Side-chain preferences of an antibody against a Brevibacillus SCP-2 family protein

The target is an SCP-2 sterol transfer family protein from Brevibacillus, or possibly one domain of it. Its site combines a helical surface with neighbouring strands and loops, and the binder is an antibody Fv. Every structure and every judgement of binding here comes from computational prediction rather than measurement.

Target sequence: MTTRIENLLDEMLVRLQRKKHLWPVMMGWERRIGIVTEDTQIRWQLVFSREGSMCQEWNGTEQPDLVVRGREQEIGMLLEGDEMRYVIAKQKVKMTGTCRDQLKLDALFRLTCK

Starting antibody: VH: QVQLQESGPGLVKPSETLSLTCTVSGFTSRVYDSHWVRQAPGKGLEWLGVIINNEDTIYNTPFTSRLTISVDTSKNQFSLKLSSVTAADTAVYYCAREALFFQIHWGQGTLVTVSS VL: EIVLTQSPDFQSVTPKEKVTITCRASQSVDFLLHWYQQKPDQSPKLLIKHASYLESGIPSRFSGSGSGTDFTLTINSLEAEDAATYYCQQSDNDPYTFGQGTKLEIK

Co-folded model of the target and the binder:
Amino acid sequence: MTTRIENLLDEMLVRLQRKKHLWPVMMGWERRIGIVTEDTQIRWQLVFSREGSMCQEWNGTEQPDLVVRGREQEIGMLLEGDEMRYVIAKQKVKMTGTCRDQLKLDALFRLTCK
Amino acid sequence: QVQLQESGPGLVKPSETLSLTCTVSGFTSRVYDSHWVRQAPGKGLEWLGVIINNEDTIYNTPFTSRLTISVDTSKNQFSLKLSSVTAADTAVYYCAREALFFQIHWGQGTLVTVSS
Amino acid sequence: EIVLTQSPDFQSVTPKEKVTITCRASQSVDFLLHWYQQKPDQSPKLLIKHASYLESGIPSRFSGSGSGTDFTLTINSLEAEDAATYYCQQSDNDPYTFGQGTKLEIK
Repeated sequence: MTTRIENLLDEMLVRLQRKKHLWPVMMGWERRIGIVTEDTQIRWQLVFSREGSMCQEWNGTEQPDLVVRGREQEIGMLLEGDEMRYVIAKQKVKMTGTCRDQLKLDALFRLTCK
Repeated sequence: QVQLQESGPGLVKPSETLSLTCTVSGFTSRVYDSHWVRQAPGKGLEWLGVIINNEDTIYNTPFTSRLTISVDTSKNQFSLKLSSVTAADTAVYYCAREALFFQIHWGQGTLVTVSS
Repeated sequence: EIVLTQSPDFQSVTPKEKVTITCRASQSVDFLLHWYQQKPDQSPKLLIKHASYLESGIPSRFSGSGSGTDFTLTINSLEAEDAATYYCQQSDNDPYTFGQGTKLEIK
């Protein structure tokens, strides 16, 4: 059974697939991003690597470069691809990782909005 | 490791349909495009078409009336059918799969000869 | 359809020399221009993607530059194994298109 968070991550990747002008900007940014819902205990990861991109369950064996934590409702709003909802949700989730990586992730999410 | 392999008849009679299948293994991205490209002997590369996320197809203009690209996701395969072939369709046919950030994997190519 | 015109069509070069191949697009393709090497009886091999990003496993003597309509592939010190046909290819717009090719031979 595919979760709502997994579906939203897949949909974001589809939006990125259709925005090829962003691809050169993302070159060389190889990162593992953890997505954690604190109320429903979902743990997913979004992986950008030389082998491509994917989303998959985070089983705890790899340490992410960034982690986004929050309630499932706010994580969902973050990923829906609606810029206004993204801005609201961002104030309510926690992100870890270097400042540079957080800015890049923010840019990725904003630029892949519908 | 990602591998793409074209398969199908190497010889096709004029006016008949050229049919090829690309089998993909080792590919793990969930978002991808699947392409067909050909190269006539001694000539350059010619893009034929793409199926985007196993859903939408786009065909190069000269081929829109003759070309069909389809998928069988349960077998991790995608296929090419080109109807009403002539000698001009003799070429090496390549399949390719494109993931995000232009991560592209090519098959080895298969020669298809159109001859009586 | 975006037409890609390569120059030169053919070049015969002495080993260790610098080689420059150009690709001009009929309209801007931004940075969505890629370079391939193809040897006889082989599939195309991606060298450079997004104008200047060297593909993993490709020797550092290869480099790419340009944006918009004018692009260049450079081989800084030619080696014998670099004899091949080189193609540019754009992915900015459907249909994807290829340049006509540049055949590179060793003197």

Antibody residues are marked HC (heavy chain) or LC (light chain) and numbered sequentially along each chain; unmarked residues belong to the target. At the outset, HC L100 and HC F101 rest on a hydrophobic patch around L16 and W23, HC R30 pairs with E6 and D10, and the light chain covers K20, P24 and M27. Each candidate is built on and compared with the working design, the best so far.

The first candidate carries HC F101→E and LC D30→L, and is predicted to bind far worse. HC F101 lies against L16, W23, M26 and F48, whereas LC D30 only grazes H21. After the swaps, the antibody cannot be placed reliably. Putting a charge into a hydrophobic patch is the likeliest cause, although the swaps are not tested separately.

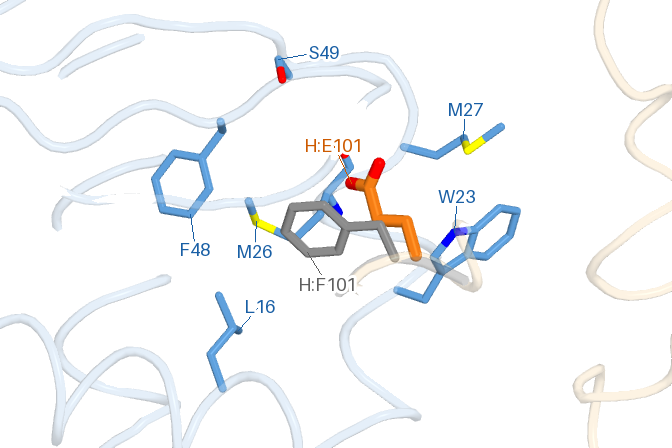
HC F101→E near L16, W23, M26 and F48, with the old side chain gray, the new one orange and target residues blue. The close-ups each come from a single predicted structure, whose polar contacts are dashed; only those that persist from model to model count as bonds in the text.

Combining HC D56→Q with HC Q103→N is predicted to be neutral. HC position 56 has no lasting contact in either form. The shorter amide at HC position 103 stops packing against R50 and E51 but keeps its hydrogen bond to the R50 backbone.

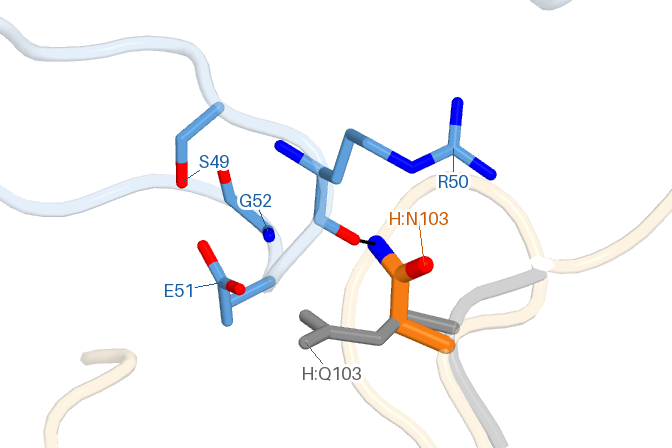
HC Q103→N beside R50 and E51.

With LC D30→S and LC S91→D, the ranking is essentially unchanged. LC S30 still only brushes H21, while LC D91 gains a salt bridge and a backbone hydrogen bond to K20. The cost of stripping water from the charges may cancel their attraction.

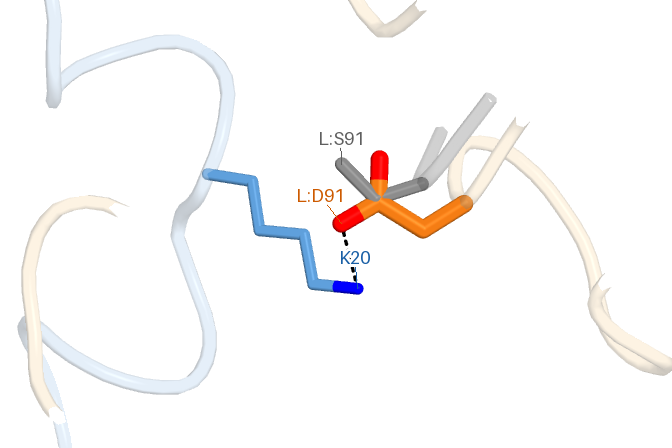
LC S91→D beside K20.

The pair HC R30→Y and HC F101→L is predicted to diminish binding. The tyrosine gives up salt bridges to E6 and D10, gaining contact with S53 and M54. The leucine retains W23 and M26 and adds M27, but no longer reaches L16 or F48. Either loss could be responsible.

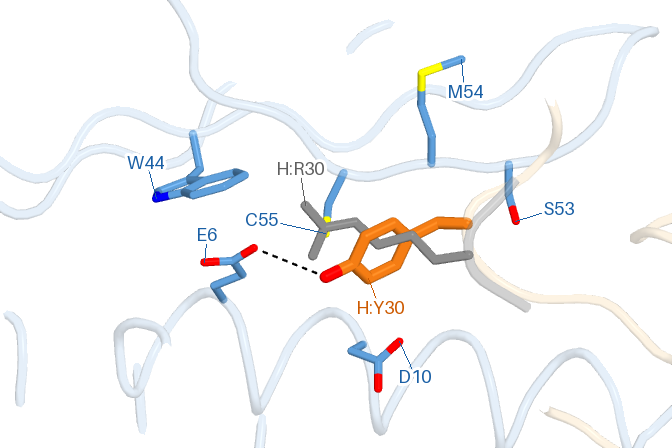
HC R30→Y among E6, D10, S53, M54 and C55.

Swapping HC Y32→L and HC A99→T leaves the modelled interaction about as strong. Both positions are peripheral: the first skims Q17 before and after, and the second extends its faint contact from W23 to E51, G52 and S53.

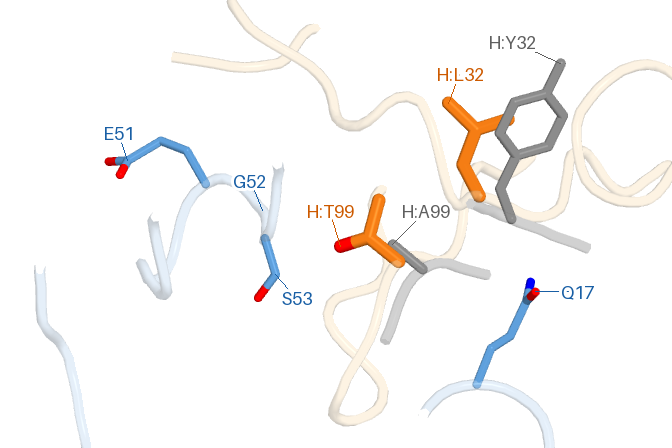
HC A99→T and HC Y32→L near Q17, E51, G52 and S53.

HC R30→Y returns alongside HC E98→I, and this candidate ranks level with the working design. The salt bridges again disappear, but the tyrosine lies against L13, M54 and C55 and hydrogen bonds to the strand backbone. HC I98 keeps only a glancing contact with W23. Tolerance of the tyrosine here suggests that HC F101→L accounts for the earlier decline.

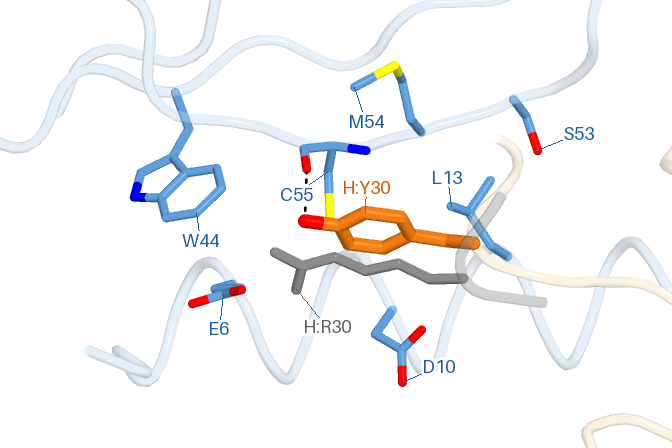
HC R30→Y with E6, D10, L13, M54 and C55.

With HC I52→Y and HC F101→Y, the modelled interaction gets stronger, and this candidate becomes the working design. HC Y52 rests against R18, whereas the isoleucine merely grazes Q17. HC Y101 keeps a ring on W23 and M26 and exchanges L16 and F48 for M27, while HC L100 picks up F48. Aromatic rings suit both arginine and methionine neighbours, so either swap may contribute.

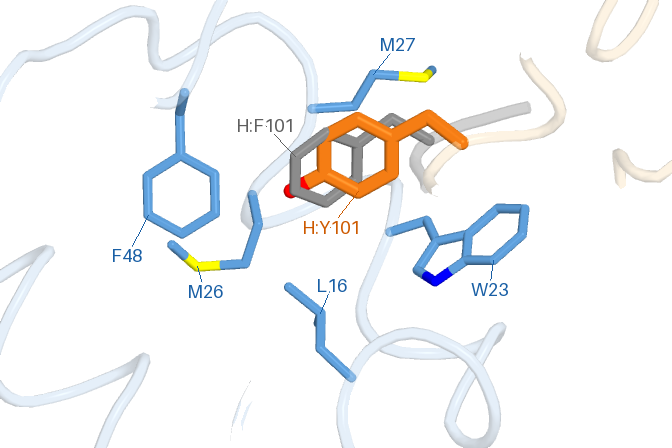
HC F101→Y among L16, W23, M26, M27 and F48.

A candidate bearing HC Y101→M and HC Q103→N ranks lower. The methionine holds M26 and M27 but loses W23, while the asparagine keeps E51 and adds G52. Since HC Q103→N is tolerated in an earlier pairing, the missing ring is the more plausible cause.

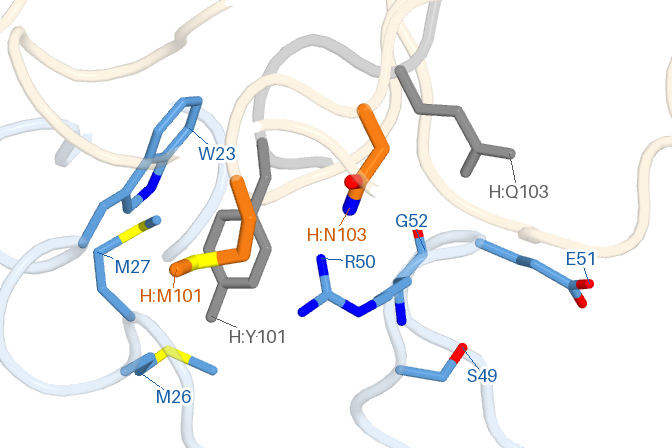
HC Y101→M and HC Q103→N near W23, M26, M27, E51 and G52.

HC D33→E together with LC Y96→S makes little difference to predicted binding. The longer acid keeps its hydrogen bond to Q17 and moves its salt bridge from R18 to K20. The serine loses the tyrosine's hydrogen bond to K20, but new salt bridges from HC E98 to K20 and HC D56 to R18 may compensate.

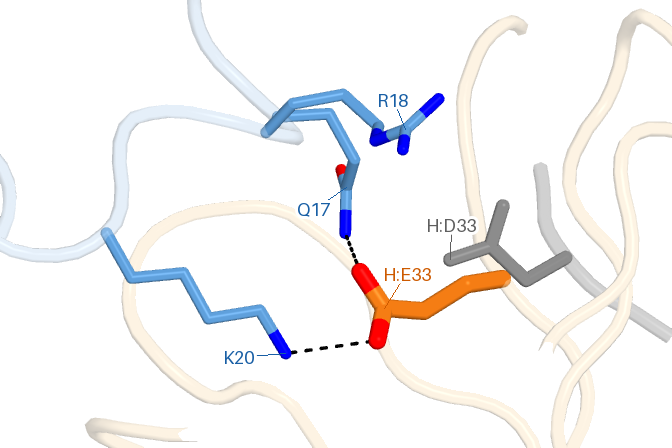
HC D33→E beside Q17, R18 and K20.

After LC L32→V and LC S91→G, the modelled interaction gets weaker. The valine still meets K20 but falls short of W23, and the glycine loses the serine's backbone hydrogen bond to K20. Reduced packing and a more flexible loop are both possible explanations.

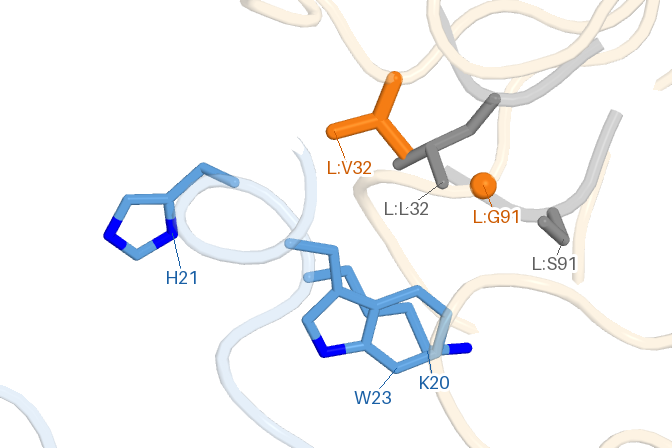
LC L32→V and LC S91→G near K20, H21 and W23.

The swaps HC R30→K and HC I104→L are predicted to be neutral. Lysine preserves the positive charge and the salt bridges to E6 and D10, and neither residue at HC position 104 engages the target consistently.

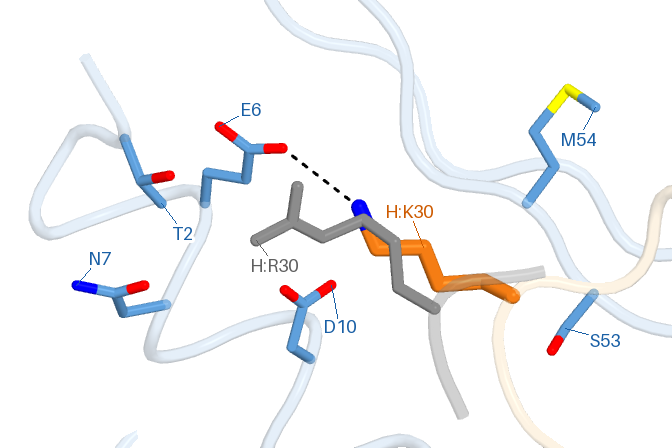
HC R30→K with E6, D10, S53 and M54.

Pairing HC R30→K with HC A99→V also leaves the ranking about where it is. The same salt bridges persist, and the valine adds only faint contacts with W23, E51 and G52 to the alanine's light touch on Q17.

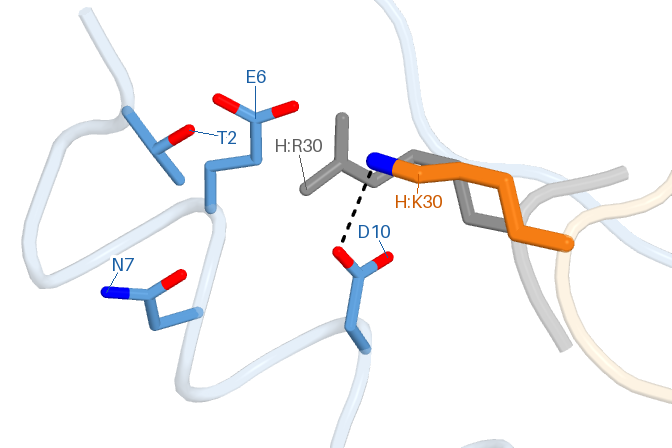
HC R30→K near T2, E6, N7 and D10.

Introducing LC L32→W and LC Y53→F is predicted to be strongly deleterious. The tryptophan keeps K20 and W23 and adds P24, but LC position 53 loses M27 and LC H50 loses W23. The bulky indole may displace its neighbours, or the tyrosine hydroxyl may matter; the contacts alone do not explain so large a drop.

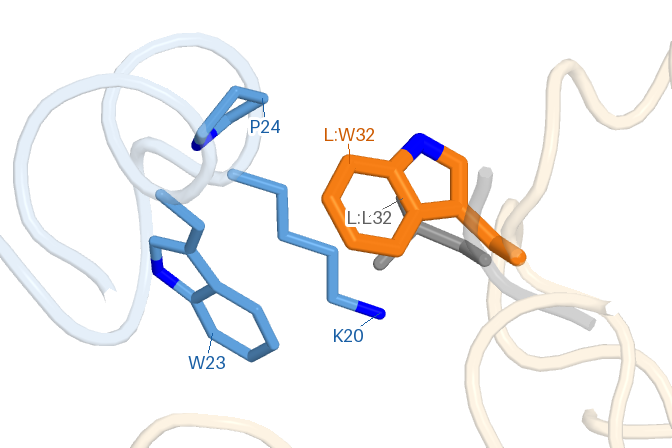
LC L32→W beside K20, W23 and P24.

The candidate with HC T28→A and HC Y101→W is predicted to bind about as well as the working design. HC position 28 only skims M54 either way. The tryptophan retains W23, M26 and M27, reaches F48 and hydrogen bonds to the S49 backbone, while HC D33 loses its hydrogen bond to Q17. The patch appears to accept a larger ring without clear gain.

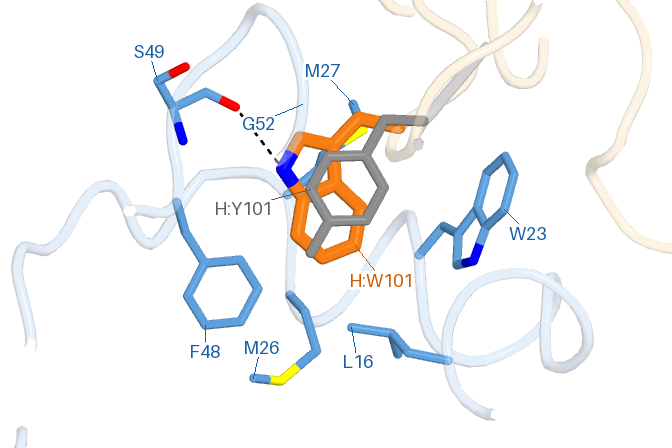
HC Y101→W among W23, M26, M27, F48 and S49.

HC N54→K with HC F102→Q is predicted to boost binding greatly, and both swaps are kept. HC position 54 has no stable contact before or after. HC F102 only brushes W23, whereas the glutamine settles against E51, and the antibody shifts on the target. HC T28 and HC S29 now hydrogen bond to the E51 backbone, although HC D33 loses R18 and HC L100 loses F48. A polar side chain may suit this loop and encourage the new pose, but a contribution from the lysine cannot be excluded.

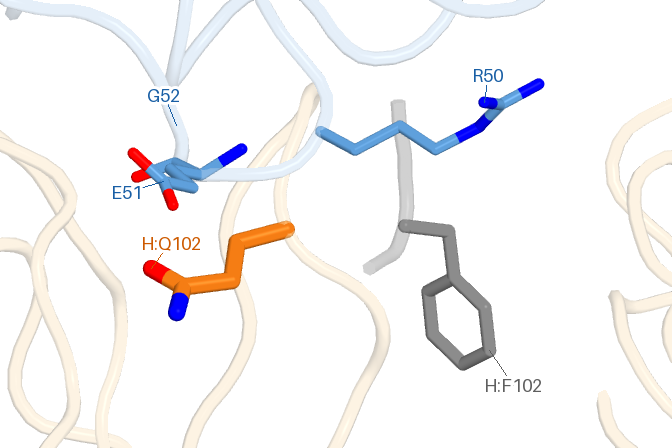
HC F102→Q near R50, E51 and G52, with the previous antibody superimposed on the new pose.

This last candidate is the best overall. It carries HC I52→Y, HC N54→K, HC F101→Y and HC F102→Q, ranks far higher than the starting antibody, and has a confidently predicted interface.

Final antibody: VH: QVQLQESGPGLVKPSETLSLTCTVSGFTSRVYDSHWVRQAPGKGLEWLGVIYNKEDTIYNTPFTSRLTISVDTSKNQFSLKLSSVTAADTAVYYCAREALYQQIHWGQGTLVTVSS VL: EIVLTQSPDFQSVTPKEKVTITCRASQSVDFLLHWYQQKPDQSPKLLIKHASYLESGIPSRFSGSGSGTDFTLTINSLEAEDAATYYCQQSDNDPYTFGQGTKLEIK

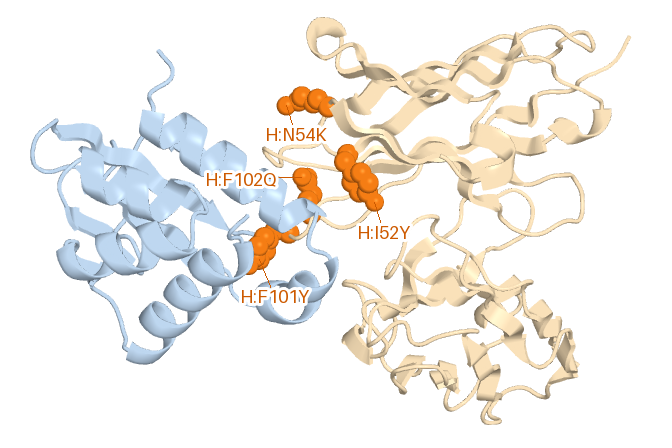
The final complex, with the target pale blue, the antibody pale orange and side chains that differ from the start as orange spheres.

The predictions favor a hydrophobic centre with polar edges. At the centre, HC L100 covers L16, W23 and M27, and HC position 101 appears to need an aromatic ring. Tyrosine there ends up among M26, M27 and F48, hydrogen bonding to the backbones of M26 and W29; tryptophan performs comparably in the earlier pose. Alongside, the models favor keeping the medium-sized LC L32 on K20 and P24, and the rings of LC H50 and LC Y53 on M27.

At the edges, the favored arrangement sets HC Y52 against R18, an acid at HC position 33 by Q17 and K20, and HC Q102, accompanied by HC K54, at E51. HC position 30 accepts arginine or lysine facing E6 and D10, or tyrosine along the strand. The predictions argue against acidic or non-aromatic residues at HC position 101, and against shrinking or enlarging LC L32 together with the swaps tried at LC S91 or LC Y53. Because every swap is made in a pair, these single-position preferences remain inferences.